Designing a minibinder against an Actinomycetes DNA alkylation repair protein

The site on this DNA alkylation repair protein from Actinomycetes is mostly helical and strongly polar, with many acidic side chains, several basic ones and a few nonpolar ones. Water already serves such a surface well, so a binder has to repay the cost of displacing it.

Target sequence: MSASPLRQEFKETTVDVSVPQLRKNTAGFWKRHQGDPAAVTAVLIGLWTGAADTNVRMGIAMTLGPAAHTVPDAMEFLLGTVPEDDDWRVQEALAKGFDWLCAVRGWEKSQQVIEQWLQHQHHHVRRAAAEGPRVWTKRPYFADHPDDALELLGRLRADPSEYVRKSVGNSLSDISKTHPDLTLASLSEWSQEPEAAWVITRACRHLKDMRAEQTKRLLAAMKG

Starting binder, 86 residues with two helices facing the site: SREELKKRLKIVEAAVHAVRKEMRKNRRFAAAKFLVIEDASGTADPETTKAQYKEVTAEKDALQAELRKVLDPLVAEQQRLKRLLR

Predicted complex (target, then binder):
């Protein structure tokens, strides 16, 4: 059996590098080979089988993100195989791959794929959708539509997975820095639901200082 | 024809955009009401505050549900047309 030059190049760009360098190297690899995304997908799916190196699996998860824009097998692999990986670092890479997928589609055109991932049965997929776009209001569309980001994130306010709830709370906290009143409005609406309390409390990290009286009232009301 | 499909896709895309805009407007209207309720809550009867939150939430959710009934078929048609034009 002969090694694929593409497979060998990918391994060389991913092994034994730091995570920031891995992200740069995989973005470069995608840029060089995006003219044949089906070939990239086939090679990387094949490489995943039996890949022991975490950096390699992370690189595959990130690279398949933009490939999934046009290659159905890449999307299927991101939704079915990658989420089953036990390594948290691979799940961070899945989130980054999702961020790159949305960027390649165009953020304005990503509503449907975001909704698809946010409602997925696997909590790693839901978490990737909440985490990948962070900071949400720095993304082109969501910079102008912070209420859409709040609505999408709010769908997971009572998610059964703490892994998901942590990402949602952190994302809401990010948004609160530039949109404290809109964020408070959303949190106030949700405060009638006991199961949202965990996310609301986490989202208030900065609001405790920025809107001290309003936040204090909100948090006290949830205890009653 | 392909030109007819492209023309229809543009119409459907505009309709999707319009419905999503109405859904955002509804959410923003509710958010403004929630802020007013929260601001008044320090001097209001707790049961009155709770009822006001419920009323605003119910109004917002009812309109969102009606708008989603319009939106969902439009999104499905948009996807269908994109597949035909692939």
């Amino acid at each position: 059996m002969s090694a694929s030059p593409l497979r060998q190049e990918f391994k060389e760009t991913t092994v034994d590098v730091s995570v920031p360098q891995l992200r740069k190297n995989t973005a470069g690899f995608w840029k060089r080979h995006q003219g044949d995304p089906a070939a990239v997908t086939a090679v990387l799916i094949g490489l995943w089988t039996g890949a022991a190196d975490t950096n390699v699996r992370m690189g595959i998860a990130m690279t398949l993100g933009p490939a999934a824009h046009t290659v159905p097998d890449a999307m299927e692999f991101l939704l079915g195989t990658v989420p089953e990986d036990d390594d948290w670092r691979v799940q961070e890479a899945l989130a980054k791959g999702f961020d790159w997928l949305c960027a390649v589609r165009g953020w304005e055109k990503s509503q449907q794929v975001i909704e698809q991932w946010l409602q997925h049965q696997h909590h790693h997929v839901r978490r990737a959708a909440a985490e990948g776009p962070r900071v949400w209001t720095k993304r082109p569309y969501f910079a102008d539509h912070p209420d859409d980001a709040l609505e999408l994130l709010g769908r997971l306010r009572a998610d059964p997975s703490e892994y998901v709830r942590k990402s949602v709370g952190n994302s809401l906290s990010d948004i609160s820095k530039t949109h404290p009143d809109l964020t408070l409005a959303s949190l106030s609406e949700w405060s009638q639901e006991p199961e949202a309390a965990w996310v609301i409390t986490r989202a208030c990290r900065h609001l405790k200082d920025m809107r001290a009286e309003q936040t204090k009232r909100l948090l006290a009301a949830m205890k009653g | 024809s392909r030109e007819e499909l492209k023309k229809r896709l543009k119409i459907v895309e505009a309709a999707v955009h319009a419905v999503r805009k109405e859904m955002r407007k509804n959410r923003r209207f509710a958010a403004a009401k929630f802020l007013v309720i929260e601001d008044a809550s320090g001097t209001a009867d707790p049961e009155t505050t709770k009822a006001q939150y419920k009323e605003v939430t119910a109004e917002k959710d009812a309109l969102q549900a009606e708008l989603r009934k319009v939106l969902d078929p439009l999104v499905a048609e948009q996807q269908r047309l994109k597949r035909l034009l692939r």

All structures and effects on binding came from computed models of the complex, and nothing was measured.

Round 1. Glu38Leu replaced a glutamate on the binder's first helix that lay against target Gln214 and formed a salt bridge with Arg217. With this substitution included, the binder was predicted to far outbind the starting design, and it became the current lead. Leu38 nestled among target Ser188, Gln214, Arg217 and Leu218. Nearby, binder Leu35 reached target Leu184 and binder Asp39 hydrogen-bonded to Gln214, although binder Ser41 lost its bond to Arg217. Burying nonpolar surface here was probably worth more than the ion pair.

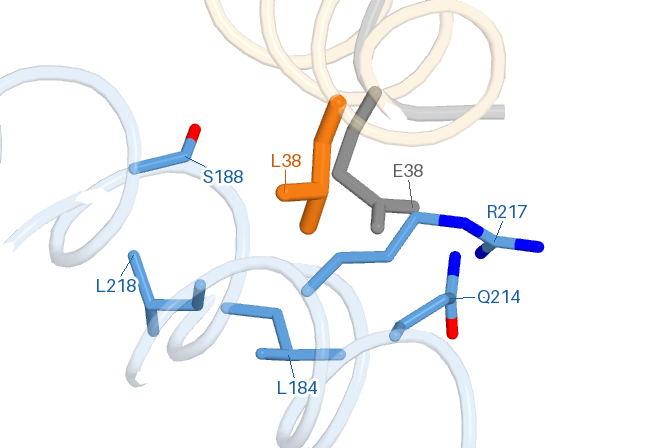
Glu38Leu, with the old side chain gray, the new one orange, and target Leu184, Ser188, Gln214, Arg217 and Leu218 blue. These views use one predicted model apiece and draw its polar contacts as dashes; the discussion ignores those that don't recur across predictions.

Round 2. Arg28Tyr changed a first-helix residue paired with target Asp147, while Leu63Val altered a second-helix position with no lasting target contact. The combination was likely a wash for predicted binding and was not kept. Tyr28 rested on target Asp147 and Leu182, so either packing compensated for the salt bridge or that bridge contributed little.

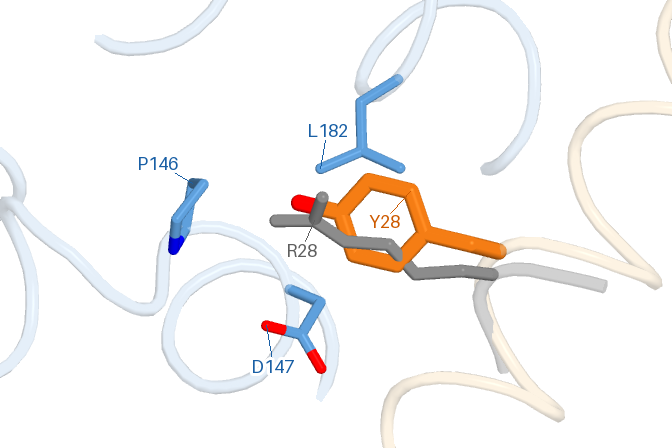
Arg28Tyr beside target Pro146, Asp147 and Leu182.

Round 3. Lys50Arg exchanged a second-helix residue that only grazed target Gln192. According to the prediction, the variant bound much like the current lead, which stayed. Arginine kept both the charge and the marginal contact, presumably offering the target nothing new.

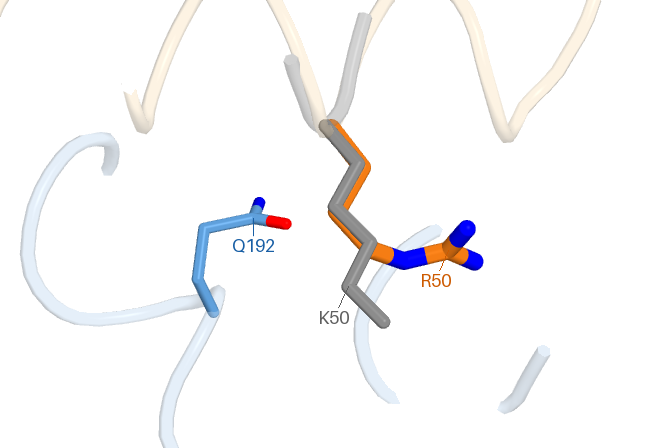
Lys50Arg near target Gln192.

Round 4. Ala51Glu and Ala62Lys placed charges at two second-helix positions that had no consistent contact with the target. Predicted affinity afterward was essentially unchanged, and neither was retained. The new side chains also found no partner, which probably explains the indifference.

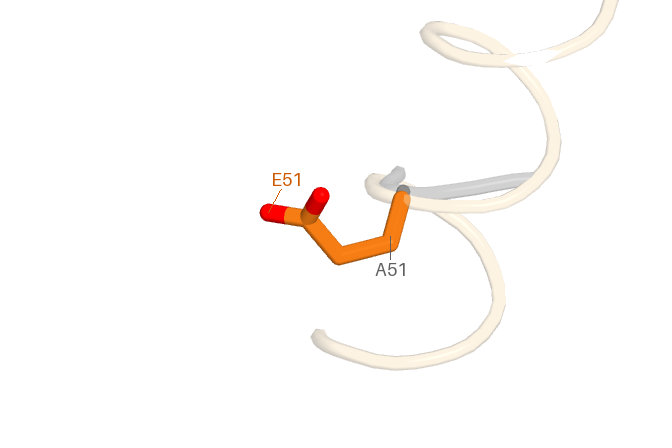
Ala51Glu, with no target residue close enough to be drawn.

Round 5. Phe34Ala removed a first-helix ring lying on target Ala185 and Glu189, and Lys60Thr removed a second-helix salt bridge to that same glutamate. With both included, the binder was expected to fall far short of the current lead. Ala34 still touched target Ser188 and Glu189, but Thr60 made no stable contact. Reduced burial and lost charge pairing were both plausible costs, and this round could not separate them.

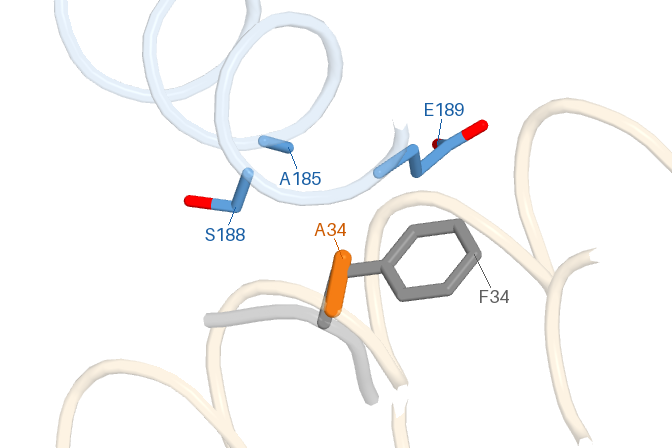
Phe34Ala with target Ala185, Ser188 and Glu189.

Round 6. Arg27Ala shortened a first-helix arginine that bridged to target Asp147 and Asp148 and leaned on Glu151, while Gln79His replaced a second-helix hydrogen-bond partner of target Gln112. The pair was likely a setback for modelled binding. Ala27 touched only Asp147, and His79 lay against target Lys109. Withdrawing a positive charge from an acidic cluster could explain the decline, as could the lost hydrogen bond.

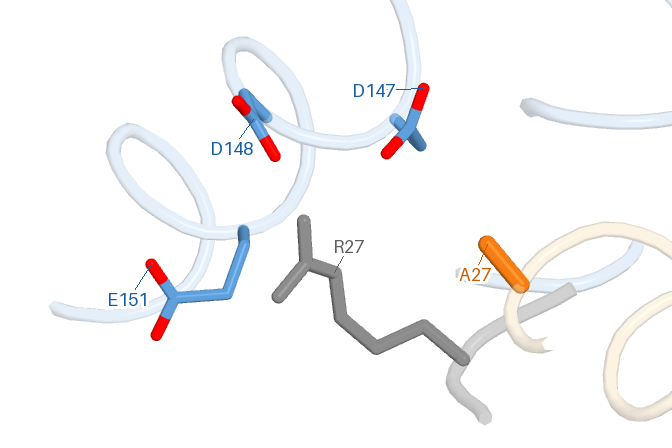
Arg27Ala facing target Asp147, Asp148 and Glu151.

Round 7. Leu38Ser put a small polar residue in place of the leucine seated among target Ser188, Gln214, Arg217 and Leu218. The prediction had this variant binding far worse than the current lead. Ser38 made only a backbone hydrogen bond to Arg217. Because the substitution came alone, it strengthened the inference that this position needed nonpolar bulk.

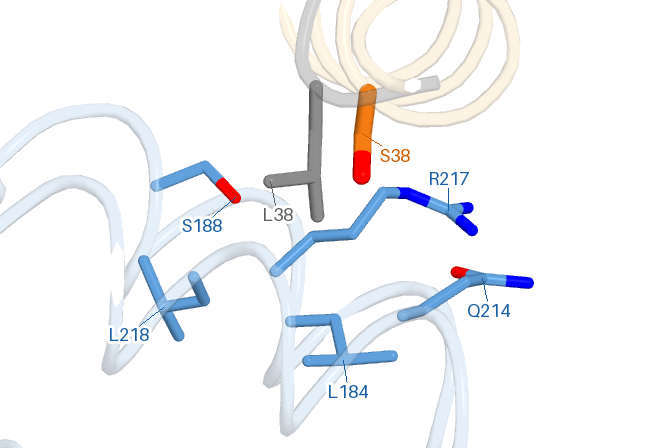
Leu38Ser among target Leu184, Ser188, Gln214, Arg217 and Leu218.

Round 8. Arg24Leu and Phe34His both changed the first helix. Arg24 had hydrogen-bonded to target loop residues Tyr141 and His145, touched Asp147 and paired with Asp148, while Phe34 had covered target Ala185 and Glu189. Computed affinity after these substitutions was sharply reduced. Leu24 kept only the Asp147 contact, whereas His34 retained both neighbors. Dismantling the arginine's polar network was a plausible cause, though the more polar ring at position 34 may also have hurt.

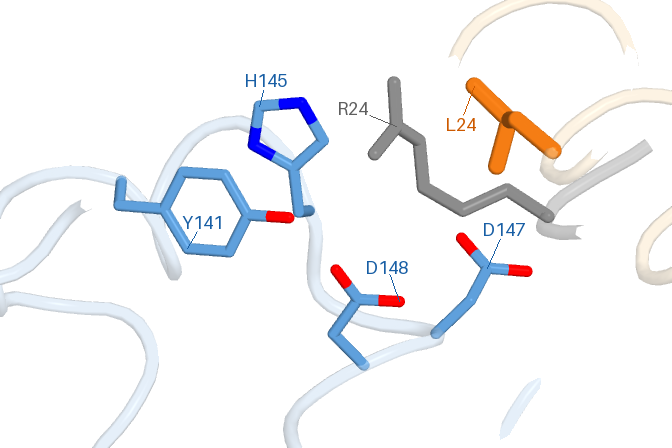
Arg24Leu with target Tyr141, His145, Asp147 and Asp148.

Round 9. Arg28Tyr again replaced the arginine paired with target Asp147, now alongside Thr48Asp, at a second-helix position with no regular target partner. Carrying both, the binder was predicted to track the current lead closely and did not replace it. Tyr28 again met target Asp147 and Leu182, and Asp48 stayed unengaged. The repetition suggested that this salt bridge was dispensable.

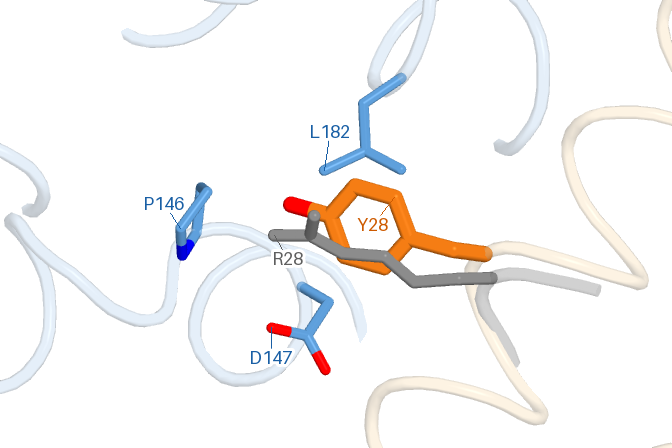
Arg28Tyr near target Pro146, Asp147 and Leu182.

Round 10. Lys60Arg altered the binder's second-helix lysine that paired with target Glu189. In the models, this was likely a step backward for binding. Arg60 kept the salt bridge, and binder Phe34 and Tyr53 gained hydrogen bonds to target Ser188, but binder Leu38 lost contact with target Gln214. The bulkier guanidinium group may have shifted the fit, although the contacts did not clearly explain the loss.

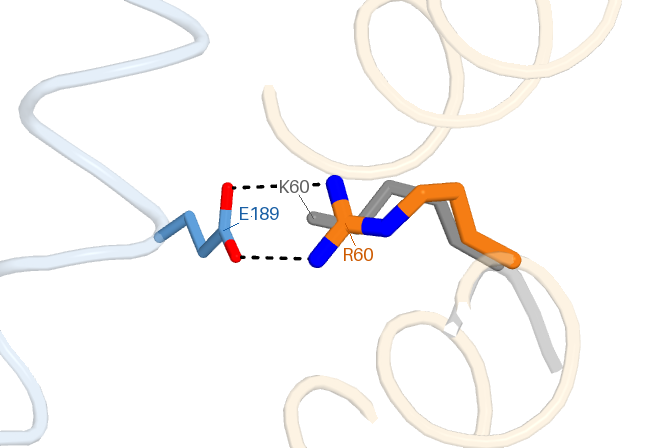
Lys60Arg opposite target Glu189.

Round 11. Glu13Ala changed a first-helix residue then lacking a persistent target contact, and Leu38Arg replaced the leucine held by target Ser188, Gln214, Arg217 and Leu218. Predicted affinity afterward was greatly reduced. The binder could not be placed reliably, so no new contacts could be read. A positive charge beside target Arg217 and Leu218 would plausibly be unfavorable, consistent with the other variants at position 38, but Glu13Ala could not be excluded as a cause.

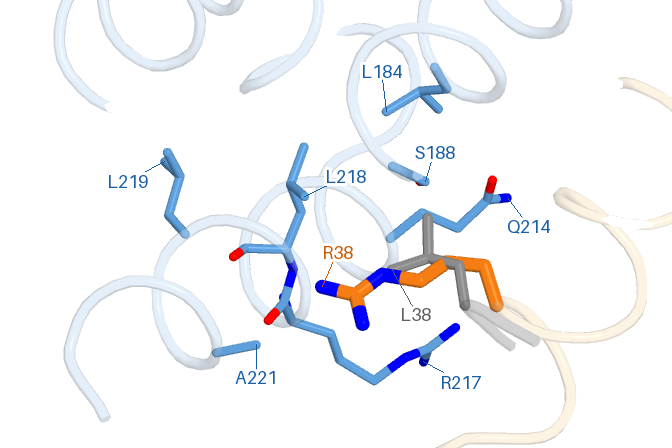
Leu38Arg with target residues including Leu184, Gln214, Arg217 and Leu218.

Round 12. Arg28Lys changed the arginine bridging to target Asp147, and Lys82Glu reversed a second-helix charge that sat near the similarly charged target Lys109. With both included, the binder was expected to outbind the current lead, and both were carried forward. Glu82 formed a salt bridge with Lys109, Lys28 simply rested against Asp147, and binder His17 gained a hydrogen bond to target Glu108. Turning repulsion into attraction was a reasonable explanation, though neither substitution was tested alone.

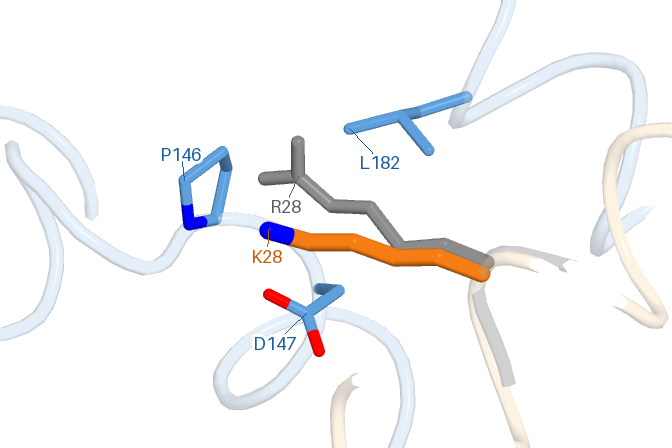
Arg28Lys beside target Pro146, Asp147 and Leu182.

Round 13. Arg20Ser shortened a first-helix residue hydrogen-bonded to target Gln111, and Val75His replaced a second-helix valine touching target Gln112. Together they were likely neutral for predicted binding and were set aside. Ser20 lost its contact, His75 stayed against Gln112, and the bond from binder His17 to target Glu108 disappeared. These hydrogen bonds may have been little better than those water could supply.

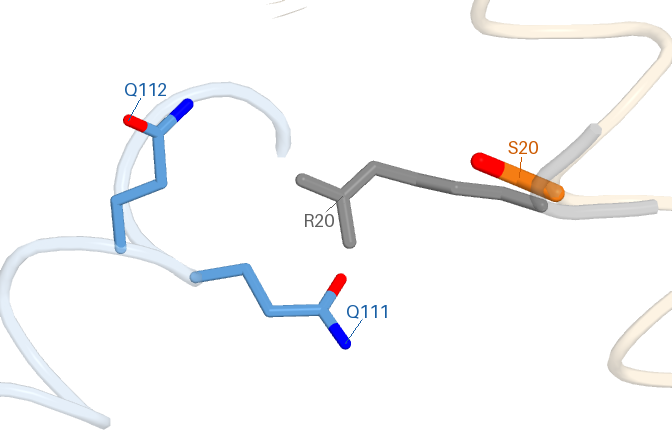
Arg20Ser near target Gln111 and Gln112.

Round 14. Phe29Ala removed a first-helix ring with no sustained target contact. According to the prediction, the variant bound about as well as the current lead, which remained in place. Ala29 was equally uninvolved, suggesting that this position contributed little to the interface.

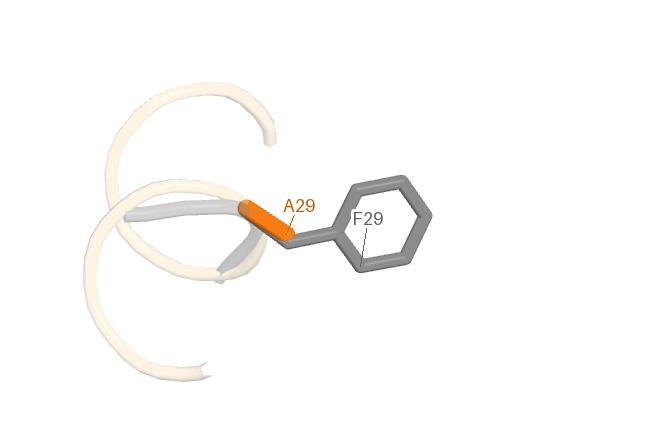
Phe29Ala, with no target residue near enough to show.

Round 15. On the second helix, Lys50Leu changed the residue brushing target Gln192, and Tyr53Val replaced a ring spanning target Ser188, Glu189 and Gln192. Modelled affinity afterward was about the same, and the pair was not adopted. Leu50 settled against Gln192, Val53 kept Glu189 and Gln192, and binder Thr57 hydrogen-bonded to Gln192. These gains may have offset lost contacts with Ser188.

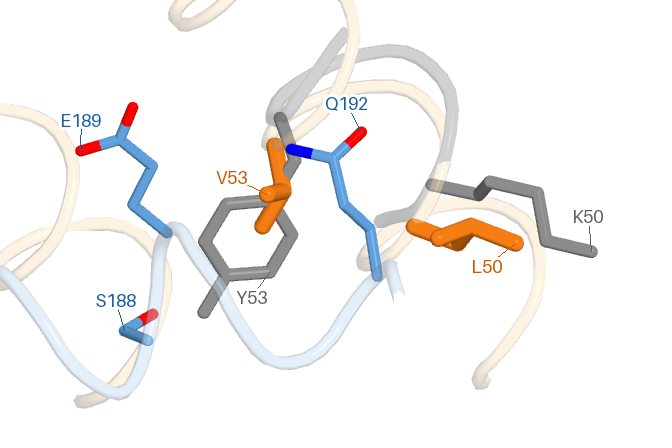
Tyr53Val and Lys50Leu with target Ser188, Glu189 and Gln192.

The best design overall came from round 12, carried Glu38Leu, Arg28Lys and Lys82Glu, and was predicted to bind far better than the start.

Final sequence: SREELKKRLKIVEAAVHAVRKEMRKNRKFAAAKFLVILDASGTADPETTKAQYKEVTAEKDALQAELRKVLDPLVAEQQRLERLLR

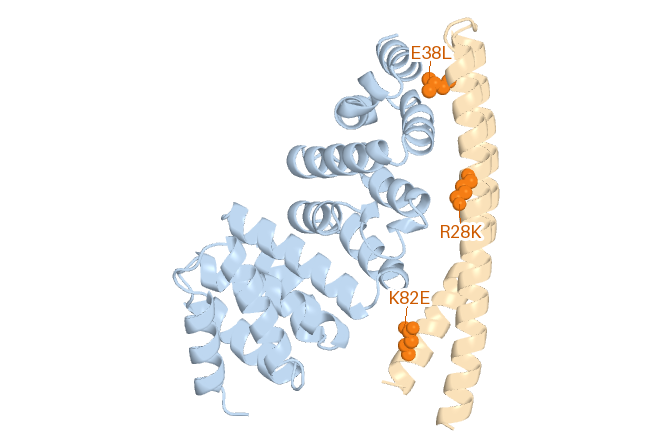
The final complex, with the target pale blue, the binder pale orange and side chains that differ from the start as orange spheres.

Above all, the predictions favored a nonpolar side chain at binder position 38, facing target Gln214, Arg217 and Leu218, where leucine far surpassed glutamate and serine. They also preferred lysine to arginine at binder position 60, opposite target Glu189. With less certainty, because the substitutions came in pairs, they favored binder Phe34 over target Ala185, binder Arg24 and Arg27 at the acidic patch around target Asp147 and Asp148, and binder Glu82 opposite target Lys109, accompanied by Lys28. Binder positions 20, 28, 29, 48, 50, 51, 53, 62, 63 and 75 tolerated the changes tried. The models argued against placing a polar or charged residue at position 38, stripping positive charge from positions 24, 27 or 60, or assuming that a swap is harmless because it preserves charge.